# A nanobody against a four-helix bundle protein from an Omnitrophica bacterium

A lone phenylalanine, set where a helix gives way to a loop, marked the binding site on this four-helix bundle protein from an Omnitrophica bacterium. All structures and binding outcomes described here came from computational prediction, and none was measured experimentally.

Target sequence: MKVKDYKDLKIWQKGIEIADKIYTITDDFPKSELYGLTSQMRRAAVSVPSNIAEGFVRHYTKEYTQFLRLSLGSCAELETQLIISDKRKYVKNKKIEELIEDLNHEMRMLMSLVNSLSRDTSPESRGTNK

Starting nanobody sequence: EVQLQASGGGLVQAGGSLRLSCAASGSTLSLEYMAWYRQSPGKERELVAKSTPVGTDYADSVKGRFTISNDAAKNTVDLQMNSLKPEDTAVYYCNALDLSDDRSPGDDFDVWGQGTQVTVSS

This is the structural model for those sequences.
């Protein structure tokens, strides 16, 4: 598994899909939000796959895991922004529900991967969850 | 859905070698996380080795003796075990994450294989 292969990661591919959908949905936001919510959401969305790629090229499990946590944080930020967008009625259909579901799927994959990468050889750290 | 089948266990003398293999069926193994665990009698299951897109990590007790690798052509993750000690006696389990786009409610992405017994005699 080498540097050029982060494009093969499902978490990266899903992050790219989410970012593209965020650009589409924010195209319909009021122009008054161009440098507000629109800009902030696009930044958060791009950060998801960007942090995955950056962690991948660092070549160390601990650093990779930290960057995956940054991606997870960007997902949470983006979900918050989507909820605000819904309350403002900026999106008038069911598209936002699908996007939130896509985002939750990405977050579950990232969380599962972070948990697995964080497992160590200590008996105590292995025996506490499922 | 991915299913895992571990094989390659057996009885071996101390100092010997074994190669464990974990074959995936139902889908291609995810590149994001694959691991080998072991469980000795009366002890908790412990991580032995993990393979990720950025590298491999090993338990201190097996560093330099064990090597995890994957074979994309065979759709397997293998554990080469050299310089075996009686303390390595355990049931060995393989684990992977199935990060497919098909979701199930409440999904646990972890997939576990059946164990394979390794016994190292002195």
């Amino acid at each position: 598994m080498k540097v050029k292969d982060y494009k093969d990661l499902k978490i990266w591919q899903k992050g790219i899909e989410i970012a593209d959908k965020i650009y589409t949905i924010t195209d319909d936001f009021p122009k008054s939000e161009l440098y507000g919510l629109t800009s902030q959401m696009r930044r958060a969305a791009v950060s998801v796959p960007s942090n995955i790629a950056e962690g991948f090229v660092r070549h160390y499990t601990k650093e990779y895991t930290q960057f995956l946590r940054l991606s997870l944080g960007s997902c949470a930020e983006l979900e918050t922004q989507l909820i605000i967008s819904d309350k403002r009625k900026y999106v008038k259909n069911k598209k936002i529900e699908e996007l939130i579901e896509d985002l939750n799927h990405e977050m579950r994959m990232l969380m599962s991967l972070v948990n697995s990468l964080s497992r160590d050889t200590s008996p105590e750290s292995r025996g506490t969850n499922k | 859905e991915v299913q895992l089948q571990a094989s390659g266990g057996g009885l071996v003398q101390a100092g010997g070698s074994l190669r464990l293999s974990c074959a995936a069926s139902g889908s291609t193994l995810s590149l994001e996380y694959m691991a080998w665990y072991r469980q000795s009698p009366g002890k908790e299951r412990e991580l032995v080795a993990k393979s990720t897109p950025v590298g491999t990590d090993y338990a201190d007790s097996v560093k330099g003796r064990f090597t995890i690798s994957n074979d994309a052509a065979k759709n397997t993750v293998d554990l080469q075990m050299n310089s075996l000690k009686p303390e390595d006696t355990a049931v060995y389990y393989c684990n992977a994450l199935d990060l497919s786009d098909d979701r199930s409610p409440g999904d646990d992405f972890d997939v576990w294989g059946q164990g394979t017994q390794v016994t190292v005699s002195s």

Residues were numbered sequentially along each chain, without an antibody numbering scheme. Every swap was made in the binder, and each design was built on and compared with the current lead, initially the starting nanobody.

## The helical face and the loop around target Tyr60

With D57Y in CDR2 and L97F in CDR3, predicted binding went down. Binder Asp57 had made no lasting contact, whereas the tyrosine lay against target Thr61 and hydrogen-bonded to it. Phe97 kept the leucine's contacts with target Ser112 and Leu113 and also reached Ser116. These added contacts did not explain the decline, and the starting nanobody remained the lead.

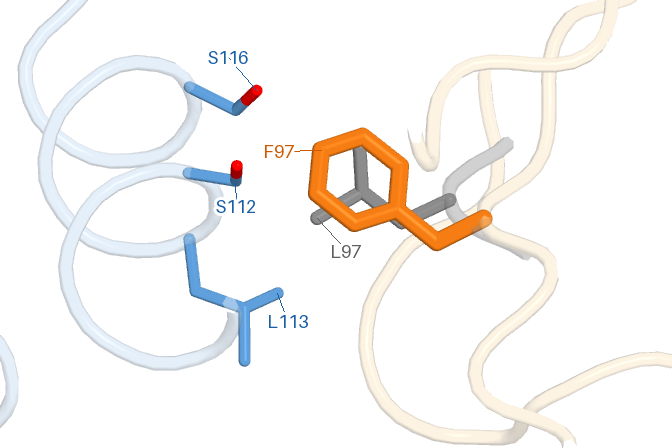
L97F beside target Ser112, Leu113 and Ser116, with the old side chain gray, the new one orange and target residues blue. Each close-up shows one of several predicted models, with close polar atoms joined by dashes; only those that persist from model to model count as bonds in the text.

For Y33N in CDR1 with N95K and F109H in CDR3, the computed call was much weaker binding. No reliable complex emerged. Binder Tyr33 had rested on target Ser116, Phe109 on His105, Arg108 and Met109, and Asn95 had grazed Arg119. Replacing both rings with smaller, more polar groups may have cost nonpolar contact, and the lysine may have been repelled by the arginine.

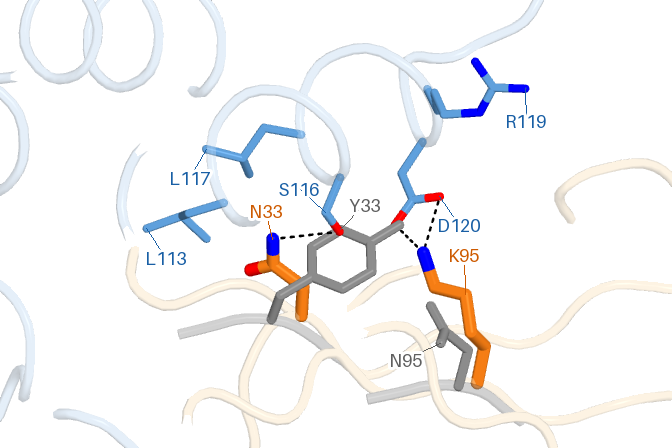
Y33N and N95K with target Leu113, Ser116, Leu117, Arg119 and Asp120.

The predicted outlook for L31S in CDR1 with P53A and G55R in CDR2 was positive. Binder Gly55 had offered no steady contact, but the arginine lay along target Tyr60, Thr61 and Tyr64 and hydrogen-bonded to the backbone of Phe56 and Arg58. A long side chain tipped with hydrogen-bond donors is well suited to a helix end, where carbonyls are often exposed.

Binder Ser31 gave up the leucine's contact with target Met1, and Ala53 exchanged the proline's contacts with Leu9, Phe56 and Tyr64 for a faint one with Lys4. As the nanobody repositioned, its Val54 left target His59 and Tyr64 and met Lys4. The arginine was a plausible source of the gain, though it was not tested alone. This design became the current lead.

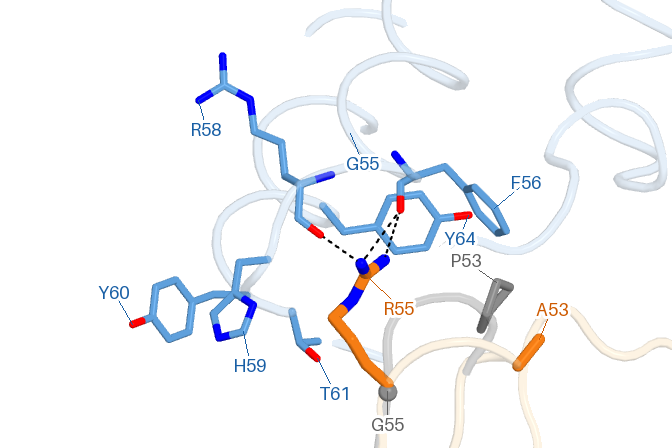
G55R and P53A with target Phe56, Arg58, His59, Tyr60, Thr61 and Tyr64.

Given P105A and D108F in CDR3, the model expected diminished binding. Binder Pro105 had leaned on target Arg108, a contact the alanine lost, and neither aspartate nor phenylalanine at binder position 108 engaged the target. Binder Arg55 also left target Tyr64, although framework Tyr37 settled against target Arg119. Removing the proline may have loosened CDR3.

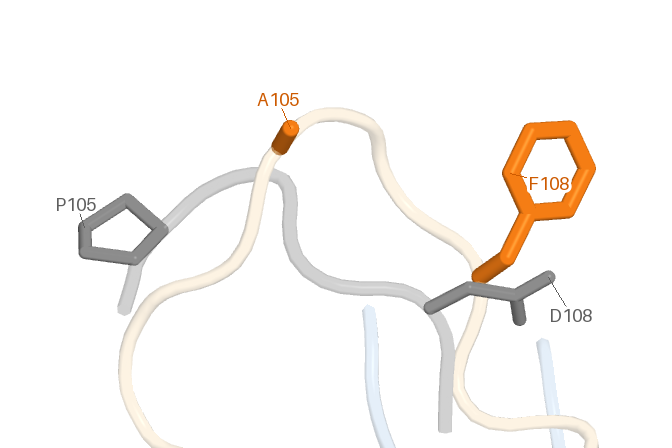
P105A and D108F, with the old binder laid onto the new pose and no target residue near enough to draw.

With V54I and R55G in CDR2, predicted binding stayed about level. The glycine surrendered the arginine's contacts, and binder Asp57 lost the hydrogen bond to target Thr61 that it made in the lead. However, in an altered orientation, Ile54 covered target Phe56, His59, Tyr60, Thr61 and Tyr64, where the valine had met Lys4 and Phe56. The larger side chain apparently compensated by occupying much of the arginine's patch. The lead was retained.

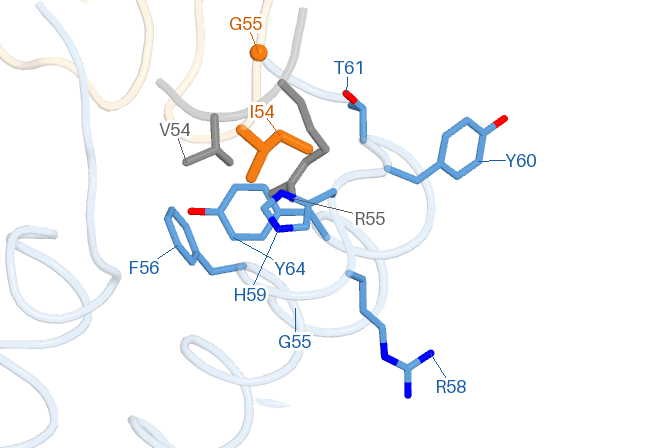
V54I and R55G with target Phe56, Arg58, His59, Tyr60, Thr61 and Tyr64.

## Around target Met109, Leu113 and Leu117

Y33N in CDR1 with T52W in CDR2 drew a prediction of greatly weakened binding. The model could not place this design with confidence. In the lead, binder Tyr33 spanned target Leu113, Ser116 and Leu117, a largely nonpolar surface that asparagine would cover poorly. Binder Thr52 lay just within reach of target Phe56, Tyr64 and Leu117, and tryptophan may have been too large for that space.

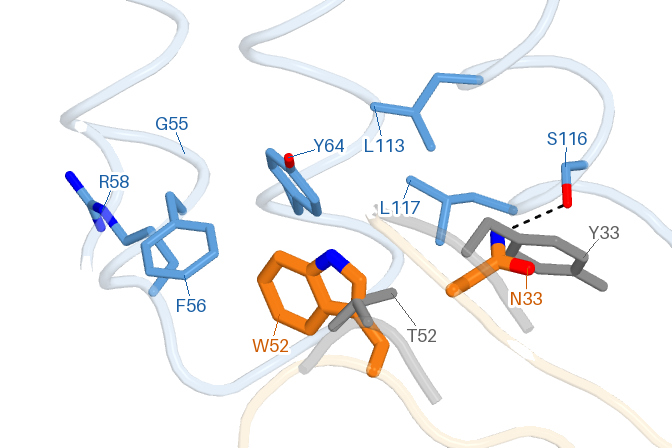
T52W and Y33N with target Phe56, Tyr64, Leu113, Ser116 and Leu117.

For L99D and S104I in CDR3, the computed outlook was strongly negative. Binder Leu99 had rested against target Met109, while Ser104 had only brushed Arg108. No dependable arrangement was found for the new design. Burying a carboxylate against methionine would be costly, which offered one explanation, although the isoleucine could also have contributed.

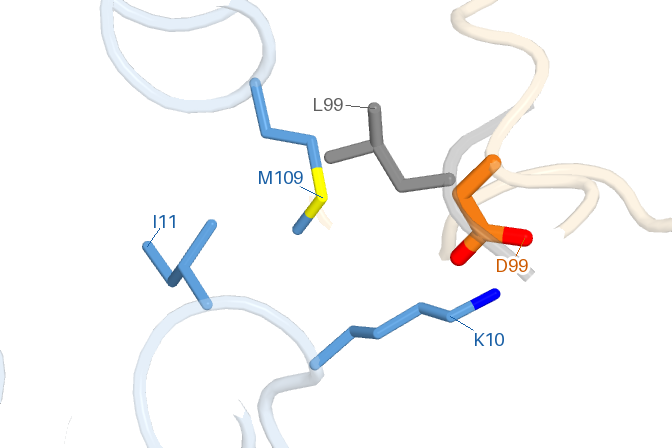
L99D with target Lys10, Ile11 and Met109.

Given Y33N in CDR1 with T52F and D57H in CDR2, the model expected sharply diminished binding. Again it found no credible complex. The swaps removed the binder's tyrosine from target Leu113, Ser116 and Leu117, put a ring in place of the small Thr52, and replaced the aspartate bonded to target Thr61. Y33N had now accompanied several large declines, which cast suspicion on it without isolating it.

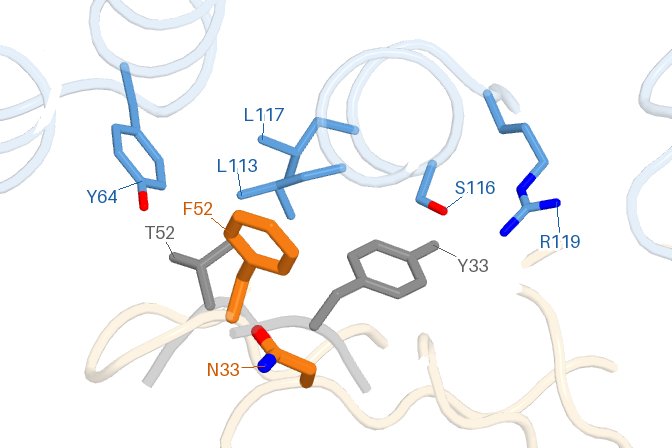
Y33N and T52F laid onto the earlier design's pose, with target Tyr64, Leu113, Ser116, Leu117 and Arg119.

With D57H in CDR2 and L99V in CDR3, predicted binding fell steeply. The docking was too uncertain to assign contacts. Valine is nonpolar, but it is shorter than binder Leu99 and may have failed to reach target Met109. Histidine may equally have disrupted the hydrogen bond from binder position 57 to target Thr61.

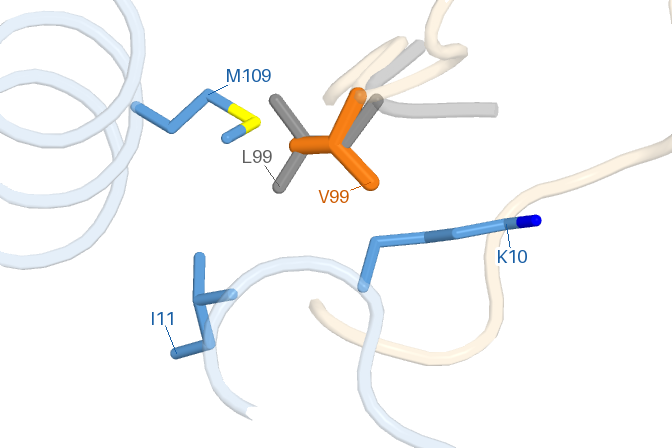
L99V with target Lys10, Ile11 and Met109.

For L97R, D102N and R103T in CDR3, the computed call was far weaker binding. This design also lacked a trustworthy bound structure. Binder Leu97 had sat on target Ser112 and Leu113, whereas Asp102 had no consistent partner and Arg103 only skimmed target Arg108. A charge forced against Leu113 seemed the likeliest difficulty, though the other swaps could have reshaped the loop.

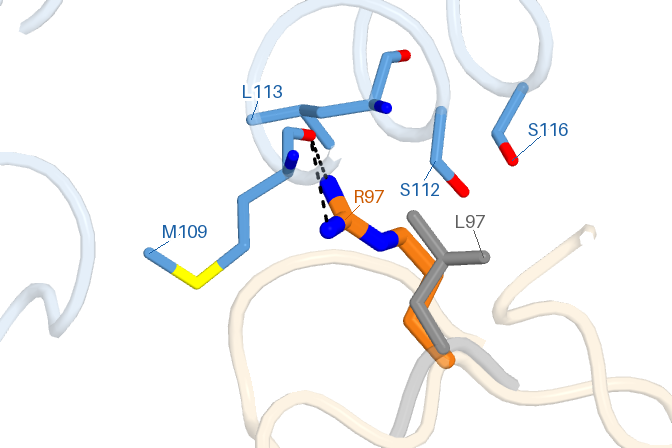
L97R with target Met109, Ser112, Leu113 and Ser116.

## Polar contacts at target Phe56, Arg119 and Lys10

The predicted outlook for R55L in CDR2 and N95Q in CDR3 was negative. Leucine still touched target Tyr60 and Thr61, but it missed Tyr64 and could not donate the arginine's hydrogen bonds to the Phe56 and Arg58 backbone. Binder Asn95 had hydrogen-bonded to target Arg119 in the lead, yet the longer glutamine made only glancing contact. The nanobody moved, and its Asp57 lost target Thr61. New contacts, from binder Val54 to target Tyr64 and binder Ala59 to target Thr121, apparently did not offset the missing hydrogen bonds.

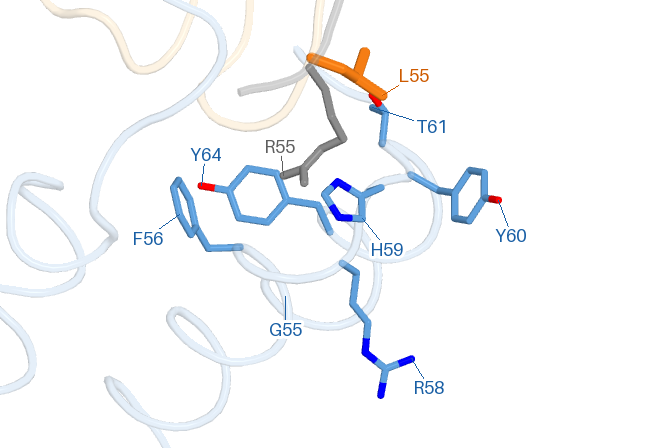
R55L with target Phe56, Arg58, His59, Tyr60, Thr61 and Tyr64.

Given E32V in CDR1 and D108H in CDR3, the model expected greatly diminished binding. Binder Glu32 had lain against target Leu9 and hydrogen-bonded to the Lys10 backbone. Valine kept Leu9 and added Leu113, but its side chain cannot form a hydrogen bond. Binder position 108 remained out of contact. The nanobody was displaced and its Arg55 lost both backbone partners, suggesting that the glutamate may have helped to fix the orientation.

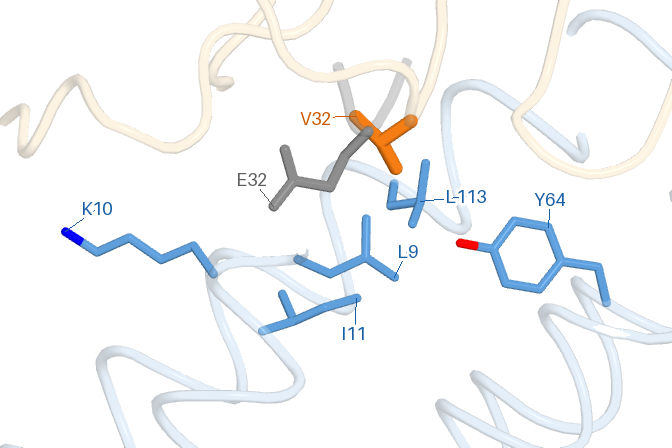
E32V with target Leu9, Lys10, Ile11, Tyr64 and Leu113.

## Between target Met109 and the N-terminus

With L99I and D108Q in CDR3, predicted binding dropped far below the lead's. Isoleucine met target Met109 as leucine had, and the glutamine, like the aspartate, had no stable target partner. Further away, binder Arg55 lost target Tyr64 and its bond to the Phe56 backbone, and Val54 left target Lys4. Local contacts did not account for so large a decline. Branching close to the backbone at binder position 99, or the loss of Asp108, may have disturbed CDR3.

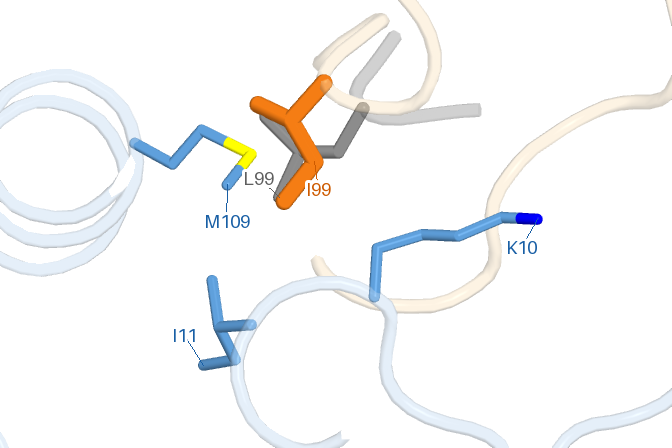
L99I with target Lys10, Ile11 and Met109.

For Y33L in CDR1 and L99F in CDR3, the computed call was essentially unchanged binding. Where binder Leu99 had reached only target Met109, the phenylalanine also met Lys10, Ile11, Ser112 and Leu113. Binder Leu33 kept target Ser116 but lost the tyrosine's hold on Leu113 and Leu117. A change in docking brought binder Met34, Thr52 and Ala53 onto target Met1, Tyr64 and Val3, respectively, while breaking the salt bridge between binder Asp110 and target Arg119. Gains and losses may have cancelled, and neither swap was adopted from this design.

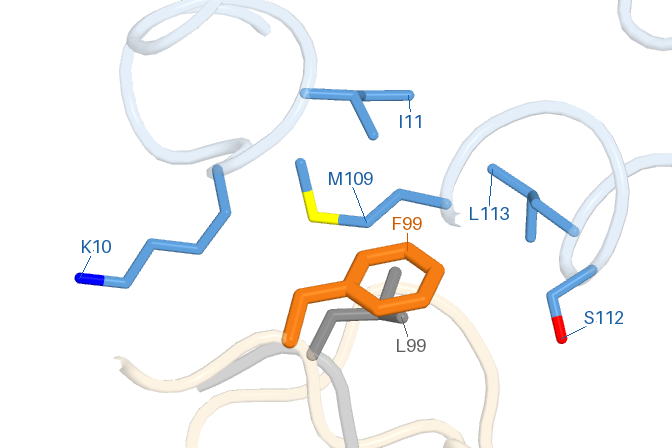
L99F with target Lys10, Ile11, Met109, Ser112 and Leu113.

The predicted outlook for S30T in CDR1 with L99F in CDR3 was positive. Binder Phe99 extended beyond the leucine's contact with target Met109 to Lys10, Ile11 and Ser112, this time with Tyr33 in place. Thr30 just grazed target Met1, which the serine had not engaged, and binder Val54 left target Lys4. A broad ring bridging the nonpolar parts of neighbouring helices was the more likely source of the gain, although the threonine could not be excluded. This design became the current lead.

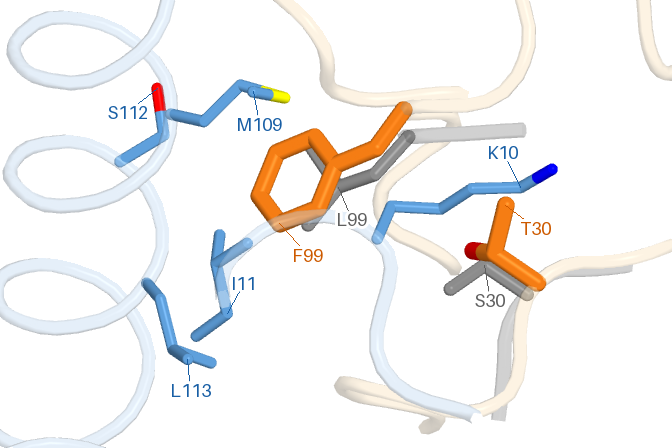
L99F and S30T with target Lys10, Ile11, Met109, Ser112 and Leu113.

Given L29F in CDR1 and G106D in CDR3, the model expected improved binding. Binder Leu29 had only brushed target Met1, whereas phenylalanine settled against it, a pairing that suits methionine's flexible, polarizable side chain. Asp106, like the glycine, stayed at the edge of target Arg108. Opposite charges may have helped there, but no salt bridge appeared. Both swaps were carried forward in the new lead.

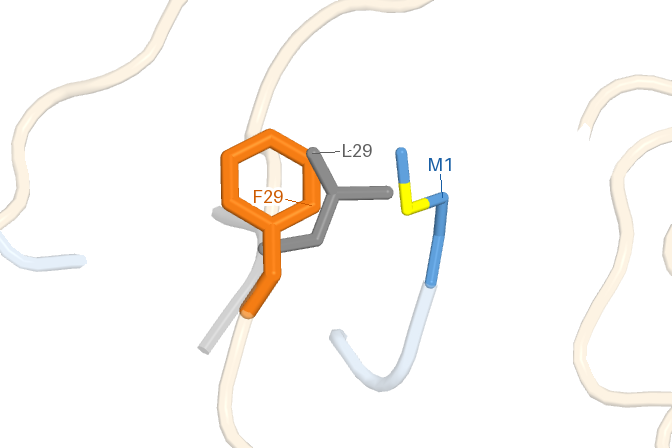
L29F with target Met1.

## Around target Tyr64 and Arg108

With T28D in CDR1, V54I in CDR2 and D102S in CDR3, predicted binding went down. Binder Ile54 added target His59, Tyr60 and Tyr64 to the valine's contact with Phe56. Asp28 came marginally within reach of target Lys10, unlike the threonine, and binder position 102 stayed uninvolved. Meanwhile, binder Arg55 lost its bond to the target Phe56 backbone, Thr52 left target Tyr64, and Tyr33 left target Leu113. Isoleucine had been tolerated next to glycine, but here it may have competed with the arginine for the same patch.

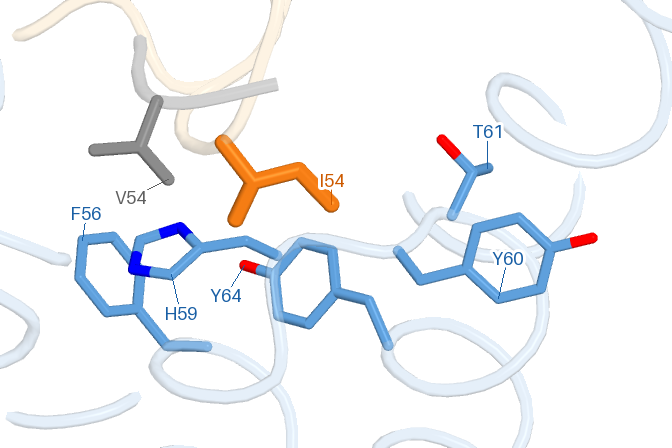
V54I with target Phe56, His59, Tyr60, Thr61 and Tyr64.

For D57E in CDR2 and F109L in CDR3, the computed call was weaker binding. Glutamate preserved the hydrogen bond to target Thr61, and leucine preserved the phenylalanine's contacts with target Arg108, Met109 and Ser112. CDR2 nevertheless rearranged: binder Ala53 and Val54 replaced Thr52 on target Tyr64, and Arg55 lost its bond to the Phe56 backbone. The longer acid may have nudged the loop, or the smaller leucine may have covered the helix less fully. The lead was retained.

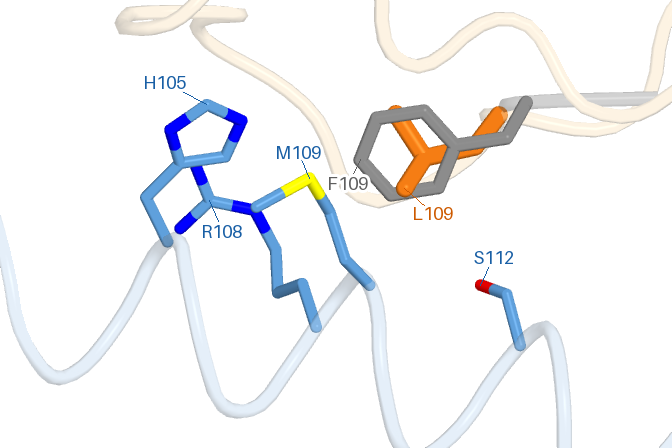
F109L with target His105, Arg108, Met109 and Ser112.

## The complete interface

The best design overall carried L29F, S30T, L31S, P53A, G55R, L99F and G106D. It was predicted to bind far better than the starting nanobody, with a confidently modelled interface.

Final nanobody sequence: EVQLQASGGGLVQAGGSLRLSCAASGSTFTSEYMAWYRQSPGKERELVAKSTAVRTDYADSVKGRFTISNDAAKNTVDLQMNSLKPEDTAVYYCNALDFSDDRSPDDDFDVWGQGTQVTVSS

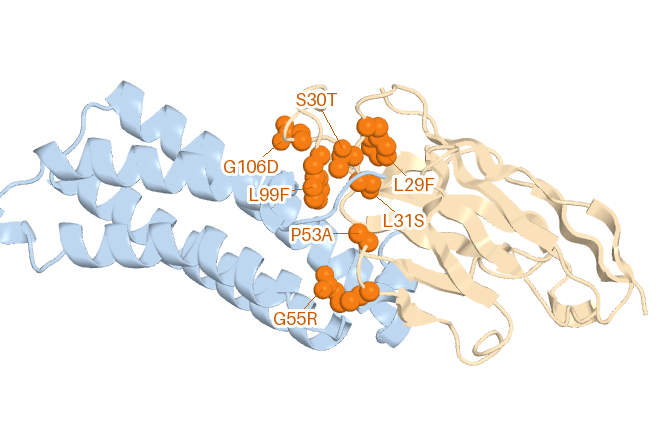
The whole final complex, with the target pale blue, the binder pale orange and side chains that differ from the start shown as orange spheres.

The predictions favored broad nonpolar coverage of the helical face. Binder Phe99 bridged target Lys10, Ile11, Met109 and Leu113, flanked by Leu97 on Leu113, Tyr33 on Leu113, Ser116 and Leu117, and Phe109 on Arg108, Met109 and Ser112. At the target's N-terminus, they favored a hydrophobic partner for Met1, supplied by binder Phe29 with Met34 and framework Val77.

Around this core, the preferred designs kept well-placed polar groups. Binder Arg55 bonded to the target Phe56 and Arg58 backbone while covering His59, Tyr60, Thr61 and Tyr64, with compact neighbours at binder positions 52 to 54. Binder Asp57 engaged target Thr61, Glu32 the Lys10 backbone, Lys50 the Leu117 backbone, and Tyr37 and Asp110 Arg119.

Because swaps were always combined, the cautions remained inferences. The predictions disfavored designs with asparagine at binder position 33, large rings at 52, charge at 97 or 99, valine or isoleucine at 99, or a replacement for Asp57, Asp108 or Phe109. Extra contacts alone did not ensure better predicted binding, particularly when they came with the loss of hydrogen bonds to the target backbone.